Mutating a minibinder against a Caenorhabditis japonica kinase

The starting design was an 84-residue minibinder, modelled against a non-specific serine/threonine protein kinase from Caenorhabditis japonica. The target sequence may represent just one domain of that protein.

Target sequence: METRHALLAKQHEMTRELEIQHLNEHHAMKKRHLETQHEAESASQCEYTQRQQEELRKKHAMQSRQQPRELKVQEAQIRKQYRQVVKTQTRQFKLYLSQMMQVVPKDEQKELTSRLKQDQMQKVALLASQYESQIKKMVQDKTVKLESWQEDEQRVLSEKLEKELEELIAYQKKQKAILEEQIKKWVAILEFSRVAHCPAIFLL

Starting design: MARRRRRRRLRRREEARSAALEELEALLKEAKEFGGEDDDDDIDEIIELIVLFLSSSSRGQEEILEQLQQIVARMKARAARRRR

Modelled complex:
């Protein structure tokens, strides 16, 4: 048979064990709540990152779809300039040829006409080549410029999003460290209360 | 994805223009080499076709190059007869 003192000591130890279990369950609950919060925060950041990247991708896709239309407009302007220049050059050539035929001896006119027409053919060919090269350069320059701009925007966004993720991770790590320090303090308070035979009054 | 398909389409179009311009330049070099005093009407026609070349579509440029080839062939035949 257990004595009355042995029974009371057993009840007191069982109460103490229940208090320890309750504290451990409370700390486990706090850890689970913080982990759930961090998971939600990380999911929100992931969704935000995906949304920002998709918006930029859509912007760049629209710019790339619109560029051929803009290039066609500028090409048409260059071709219009070519037509005006060639029309003027041809008029000037015909006038010059007519004037030369009035002052050159008839026995020299055939050779002079052939030479002047050959020169005119070369001038028109050079104009065509120069304007085609101008169109080619304009298209190449505008294409490279858009691609370079889009690459730079993508780099800037990626750097911003990476920094924001690093900040979230650092914040979450700090919250974990604070919780772990709080748990250690409560354990020390309970150990002090147990040794001094004070109940967990210090927890308040 | 659309950027890669657009880039390929632009490149093919530019390559076709470059090839057409190179053929034009080769034909004009021949016209200069084989042209003589008897070819003034052919030179006039070549000049008119060059003027149209840049204002024409790729199909129109192909038609212009075909006409230029015929003109240059006539000039070469004439030049061959002059050498005999």
């Amino acid at each position: 048979m257990e004595t009355r003192h042995a029974l009371l000591a057993k009840q007191h130890e069982m109460t103490r064990e229940l208090e320890i279990q309750h504290l451990n369950e409370h700390h486990a609950m706090k850890k689970r709540h913080l982990e759930t919060q961090h998971e939600a925060e990380s999911a929100s950041q992931c969704e935000y990152t995906q949304r920002q990247q998709e918006e930029l991708r859509k912007k760049h896709a629209m710019q790339s779809r619109q560029q051929p239309r803009e290039l066609k407009v500028q090409e048409a302007q260059i071709r219009k300039q070519y037509r005006q220049v060639v029309k003027t050059q041809t008029r000037q050539f015909k006038l010059y040829l007519s004037q030369m035929m009035q002052v050159v001896p008839k026995d020299e006119q055939k050779e002079l006409t052939s030479r002047l027409k050959q020169d005119q053919m070369q001038k028109v060919a050079l104009l065509a080549s120069q304007y085609e090269s101008q169109i080619k350069k304009m298209v190449q320059d505008k294409t490279v410029k858009l691609e370079s701009w889009q690459e730079d925007e993508q780099r800037v966004l990626s750097e911003k999003l990476e920094k924001e993720l690093e900040e979230l991770i650092a914040y979450q790590k700090k919250q974990k460290a604070i919780l772990e320090e709080q748990i250690k303090k409560w354990v020390a308070i309970l150990e002090f209360s147990r040794v001094a035979h004070c109940p967990a009054i210090f927890l308040l | 994805m659309a950027r890669r398909r657009r880039r390929r389409r632009l490149r093919r179009r530019e390559e076709a223009r470059s090839a057409a311009l190179e053929e034009l330049e080769a034909l004009l070099k021949e016209a200069k080499e084989f042209g003589g005093e008897d070819d003034d009407d052919d030179i006039d026609e070549i000049i008119e076709l060059i003027v149209l070349f840049l204002s024409s579509s790729s199909r129109g440029q192909e038609e212009i190059l075909e006409q230029l080839q015929q003109i240059v062939a006539r000039m070469k035949a004439r030049a061959a007869r002059r050498r005999r």

All structures and binding effects described here were computed, not measured.

The binder met a helical surface of the target with two helices and the loop between them. On its first helix, R7 and R17 formed salt bridges with target E147 and E75, L21 lay against target E132, and L28 and A31 rested on target M121. In the loop, D38 paired with target K110. The second helix placed I43, I46 and I47 around target M121 and paired D44 with target K117. Further along, binder I50, V51 and L54 covered a patch that included target Y82, V86, V124 and A128.

Round 1. The binder received two mutations, E14R and I50V. E14 had rested against target K136, while I50 had contacted target V124 and A125 and made a backbone hydrogen bond to target Y82. The pair was predicted to impair binding, so the starting design remained the incumbent. R14 only grazed target L71, and V50 kept target Y82 and V124 but lost A125. The salt bridges from binder R7 and R17 also disappeared, and binder R13 came near the like-charged target K72. Extra positive charge on an arginine-rich helix, thinner packing from valine, or both may have been responsible.

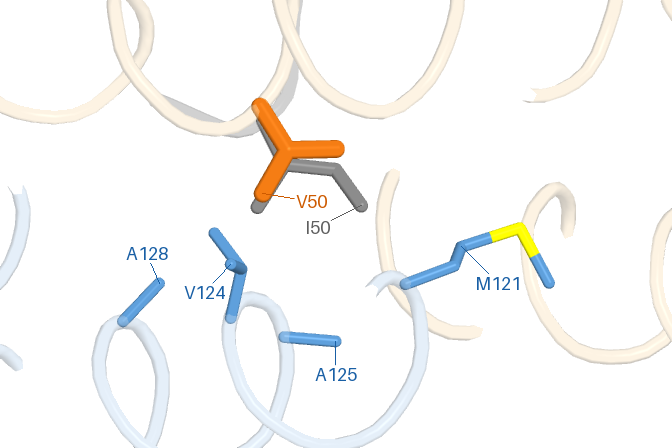
Binder mutation I50V near target M121, V124, A125 and A128, with the old side chain in gray, the new one in orange and target residues in blue. Throughout, dashed lines are the polar contacts of just the one model drawn; the text counts only contacts that most of the models share.

Round 2. K32G removed a first-helix side chain that had leaned on target Q122. The variant came out behind in the prediction and was dropped. G32 made only faint contact with target Q118 and M121. Binder G36 gained a backbone hydrogen bond to target S114, while binder I50 and V51 lost theirs to target Y82. Glycine offers little packing surface and tends to destabilize helices, either of which could account for the loss.

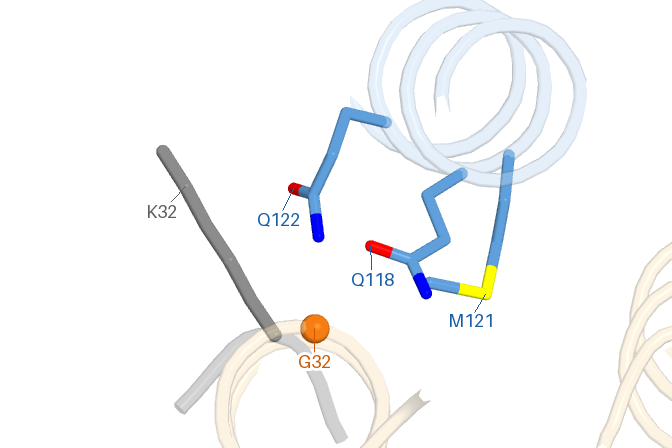
Binder mutation K32G with target Q118, M121 and Q122.

Round 3. I50Y put an aromatic ring on the second helix, where isoleucine had sat against target V124 and A125. The result was a large predicted loss, and the incumbent stood. The variant could not be placed reliably on the target, leaving no new contacts to interpret. Tyrosine was probably too bulky for this closely packed spot, and its hydroxyl may have been hard to bury.

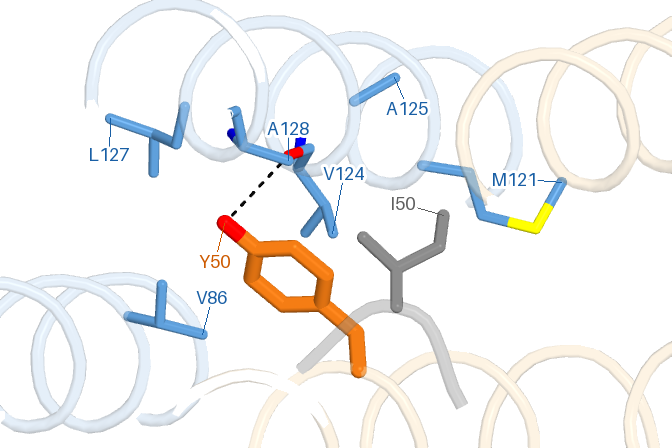
Binder mutation I50Y among target V86, M121, V124, A125, L127 and A128.

Round 4. D40A replaced an aspartate early in the second helix that had contacted target S114 and K117. It was predicted to improve binding, and this variant became the incumbent. A40 merely brushed target T113 and K117. Elsewhere, binder R3 settled against target E147, binder R17 against target E132, and the backbone of binder G36 bonded to target S114. Binder L28 lost target A125, and the backbone bonds to target Y82 went too, suggesting that they were dispensable. Alanine may have helped by favoring the helix and easing repulsion within a very acidic stretch of the binder.

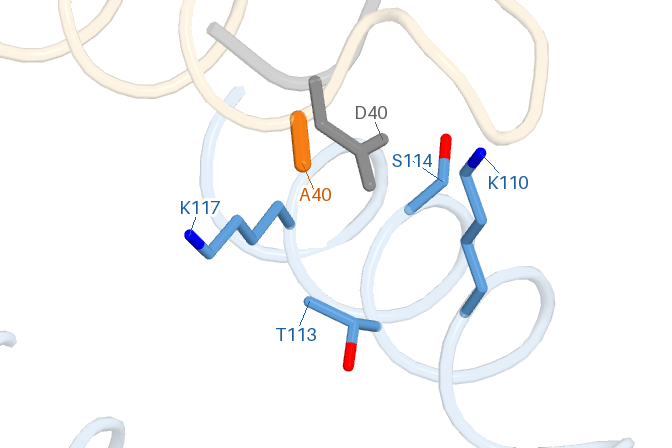
Binder mutation D40A with target K110, T113, S114 and K117.

Round 5. With D40A carried forward, L10W enlarged a first-helix residue that had touched target V139. The prediction was essentially unchanged, and the mutation was not kept. W10 met the same valine, while the new packing by binder R3 and R17 lapsed. The larger ring apparently had room but found no additional partner.

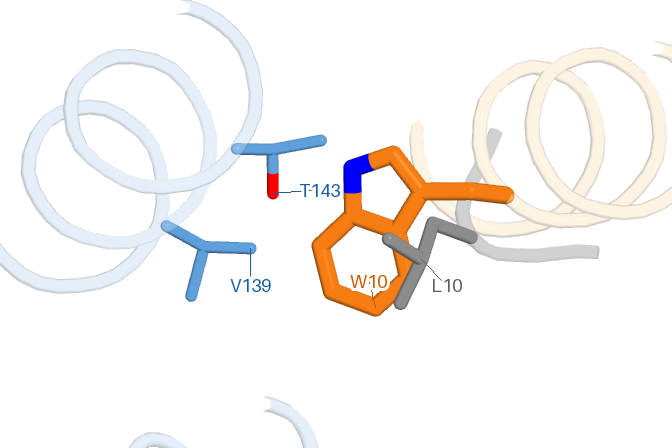
Binder mutation L10W beside target V139 and T143.

Round 6. R6A shortened a first-helix arginine that only skimmed target S64 in the incumbent. It was predicted to be harmless, though it offered no gain and was not adopted. A6 stayed in marginal contact with the same serine. Binder S55 gained a hydrogen bond to target R83, and binder R3 lost its packing against target E147. The long side chain at position 6 seemed to contribute little.

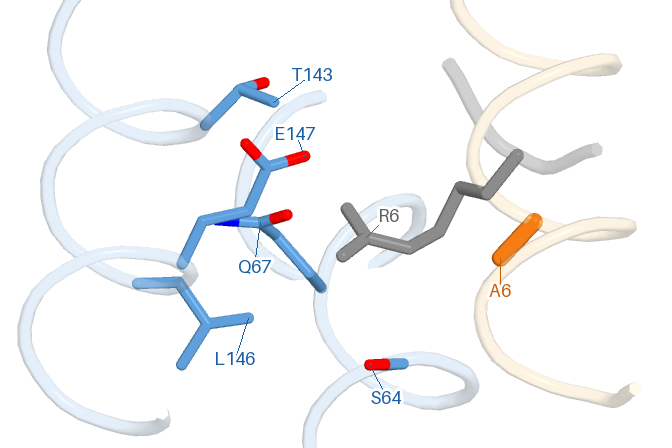
Binder mutation R6A with target S64, Q67, T143, L146 and E147.

Round 7. S55A took the hydroxyl from a second-helix serine at the fringe of target R79 and R83. The variant came out level in the prediction, leaving the incumbent in place. A55 retained a light contact with target R79, and binder R3 and R17 lost some packing. The hydroxyl was probably not an important anchor.

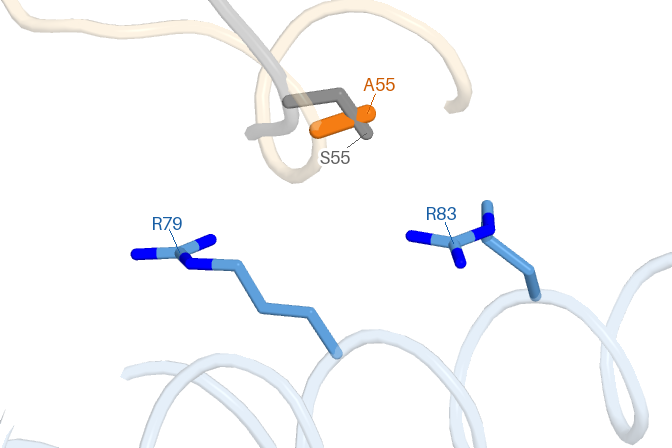
Binder mutation S55A near target R79 and R83.

Round 8. A40G and I47A trimmed two second-helix residues together. A40 had lightly touched target T113 and K117, whereas I47 had pressed against target Q120 and M121. This variant was predicted to bind far more weakly and was discarded. No dependable bound arrangement emerged. Removing the isoleucine plausibly left a hole in the hydrophobic cluster around target M121, and glycine may have loosened the helix, but the two effects could not be separated.

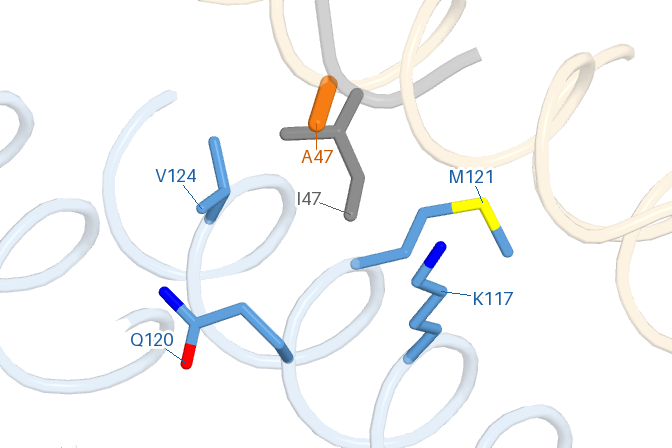
Binder mutation I47A with target K117, Q120, M121 and V124.

Round 9. D38E lengthened the acidic loop residue that had formed a salt bridge with target K110. Neither a gain nor a loss was predicted, and the aspartate stayed. E38 kept only a glancing contact with the lysine, while binder I50 recovered its backbone bond to target Y82. The salt bridge itself thus appeared nonessential, at least while the position remained acidic.

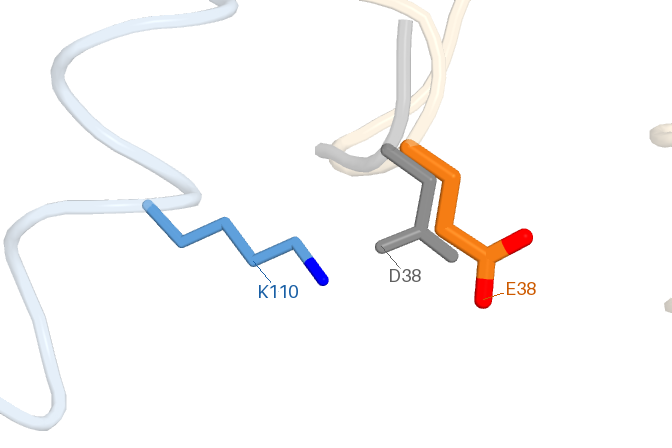
Binder mutation D38E beside target K110.

Round 10. R6N put a short amide in place of the arginine that grazed target S64. Predicted binding stayed about the same, and the incumbent was retained. N6 hydrogen-bonded to target Q67 and rested on target P68, and binder L10 reached target L71. These additions brought no evident benefit, perhaps because polar contacts at an interface's edge largely replace contacts with water.

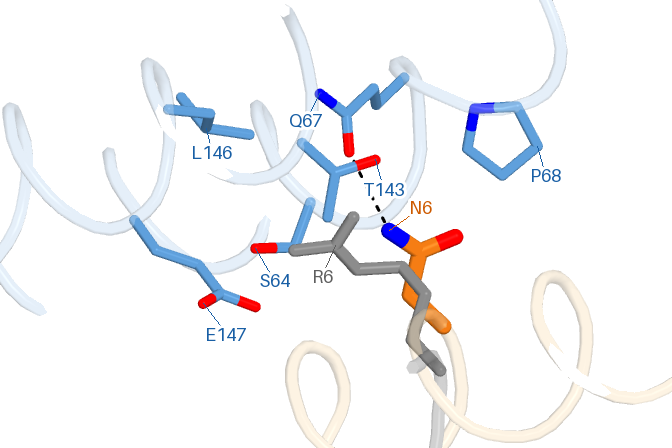
Binder mutation R6N with target residues including S64, Q67, P68 and E147.

Round 11. S18T added a methyl group to a first-helix serine in slight contact with target K136. The mutation was neutral in the prediction and was left behind. T18 touched the lysine just as lightly, and binder R3 lost its packing against target E147. The position was probably too peripheral for so small a change to matter.

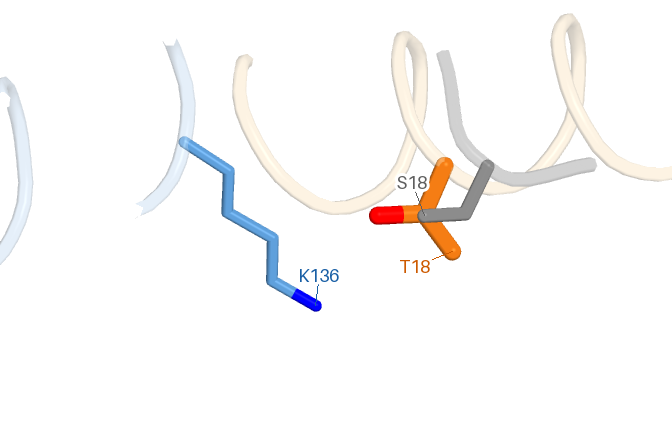
Binder mutation S18T near target K136.

Round 12. D38L exchanged the loop aspartate paired with target K110 for a hydrophobic residue of similar shape. It was predicted to be very harmful and was rejected. The variant's placement on the target was too uncertain to give contacts. Since glutamate had been tolerated without a clear salt bridge, losing that bond alone was an unlikely explanation. The loop more probably needed negative charge, or at least a polar group, near the lysine.

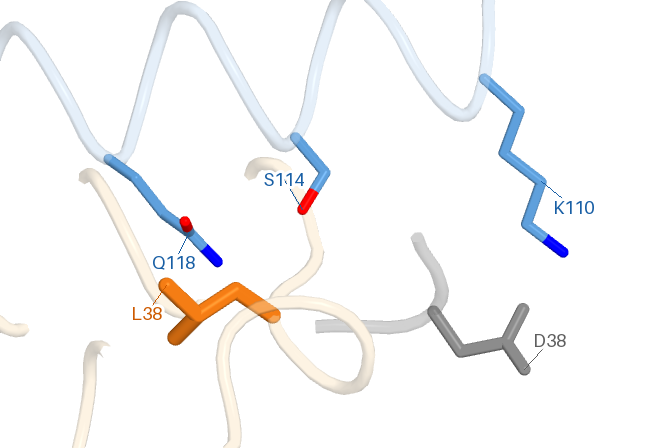
Binder mutation D38L, overlaid on the earlier design's pose, with target K110, S114 and Q118.

Round 13. E14K reversed the charge of the first-helix glutamate lying against target K136. The prediction put it on a par with the incumbent, which stayed. K14 had no consistent target partner, and binder R3 again lost its packing against target E147. This tolerance of a positive residue pointed toward I50V as the cause of the loss in round 1, although arginine and lysine need not behave alike.

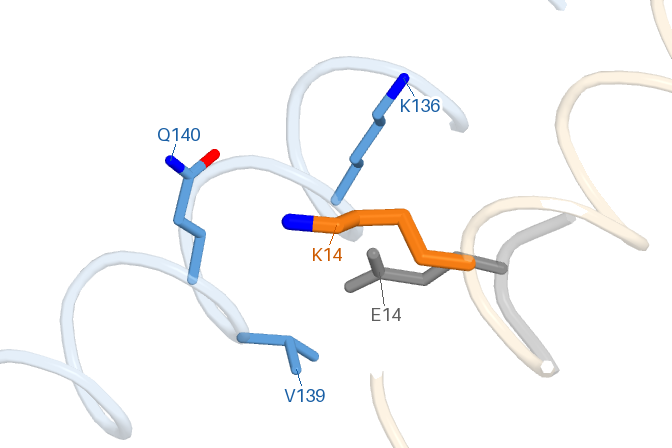
Binder mutation E14K with target K136, V139 and Q140.

Round 14. R6E and G36F were made together. R6 had skimmed target S64, and G36 in the loop had bonded through its backbone to target S114. The combination gave a predicted loss and was not carried forward. E6 grazed target P68, F36 preserved the backbone bond, and binder L28 regained target A125. Binder R3 lost packing as it had in neutral rounds, so the contacts did not explain the result. The loop may have missed glycine's flexibility, or the new acid may have been unfavorable near target E147.

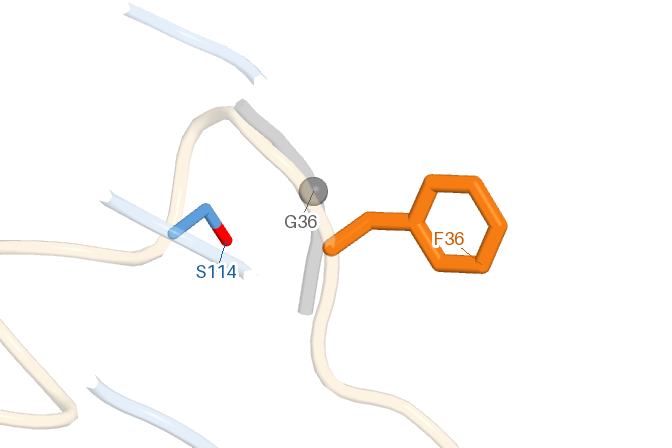
Binder mutation G36F beside target S114.

Round 15. R3Q was combined with E37I. On the first helix, R3 had contacted target E147, hydrogen-bonded to target Q150 and formed a salt bridge with target E151. In the loop, E37 had lain against target K110 and the like-charged E111. The pair made no appreciable difference to predicted binding, and neither was kept. Q3 only brushed target Q150, while I37 held both target neighbors without the repulsion. Binder E25 bonded to target S129, and binder L28 met target A125. The gains and losses may have cancelled, or each may have been small.

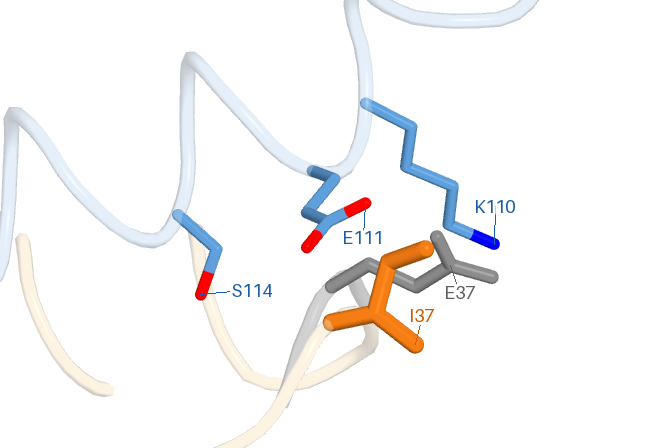
Binder mutation E37I with target K110, E111 and S114.

Round 16. R6Q placed glutamine where arginine had made its faint contact with target S64. The outcome was a predicted tie, so the incumbent remained. Q6 rested against target P68, with no changes elsewhere. Together with alanine and asparagine, it suggested that this position accepted a range of uncharged side chains.

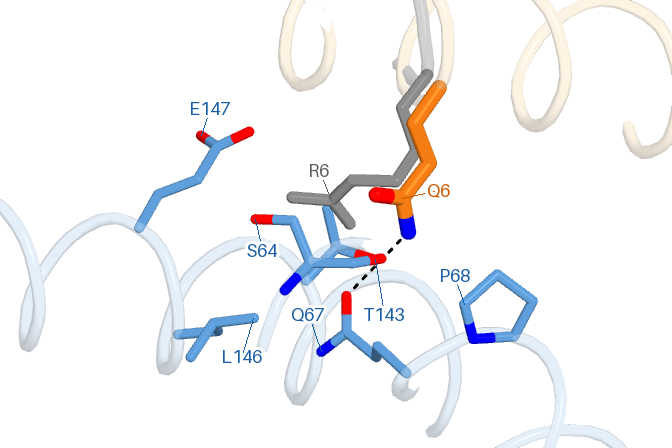
Binder mutation R6Q with target residues including S64, Q67, P68 and E147.

Round 17. M1P and L54M changed the binder's first residue and its second helix. M1 had no lasting target contact, whereas L54 had nestled against target Y82, A128 and E132 and made a backbone hydrogen bond to target R79. The variant was predicted to bind more tightly and became the incumbent. P1 also stayed free of the target, M54 kept the same partners as leucine, and binder R3 lost its packing against target E147, so the contacts offered no clear explanation. Flexible methionine may have fitted the patch better, but neither mutation was tested alone.

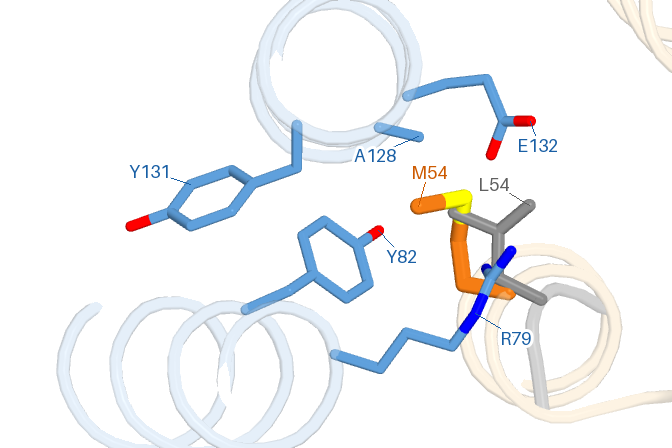
Binder mutation L54M among target R79, Y82, A128, Y131 and E132.

The best design overall carried M1P, D40A and L54M. It came out far ahead of the starting design in the prediction, and its interface was modelled with confidence.

Final design: PARRRRRRRLRRREEARSAALEELEALLKEAKEFGGEDDADDIDEIIELIVLFMSSSSRGQEEILEQLQQIVARMKARAARRRR

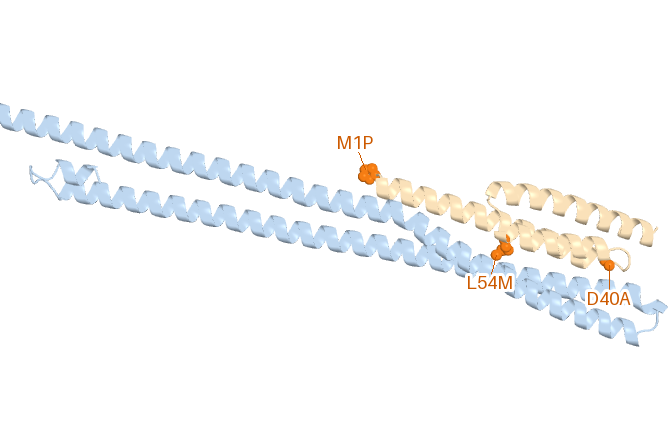
The whole final complex, with the target in pale blue, the binder in pale orange and the side chains changed by M1P, D40A and L54M as orange spheres.

The predictions favored a binder that covered target M121, V124 and A125 with aliphatic side chains, supplied here by L28, A31, I43, I46, I47 and I50. Next to this core, binder position 54 filled the patch at target Y82, A128 and E132, with methionine in the best design. Polar contacts surrounded these residues: binder D38 and D44 faced target K110 and K117, binder R6 and R7 faced target E147, and the backbones of binder G35 and G36 bonded to target Q118 and S114. Several of these positions were never mutated, so their roles rested on the modelled structure alone.

Single mutations in the binder favored alanine over aspartate at 40, an acidic residue at 38, lysine over glycine at 32 and isoleucine over tyrosine at 50. Positions 6, 10, 14, 18 and 55 tolerated the single changes tried but gained nothing from them. The predictions argued most strongly against a bulky aromatic at 50, a hydrophobic residue at 38, and shrinking I47 together with glycine at 40. They also disfavored the pairs E14R with I50V and R6E with G36F.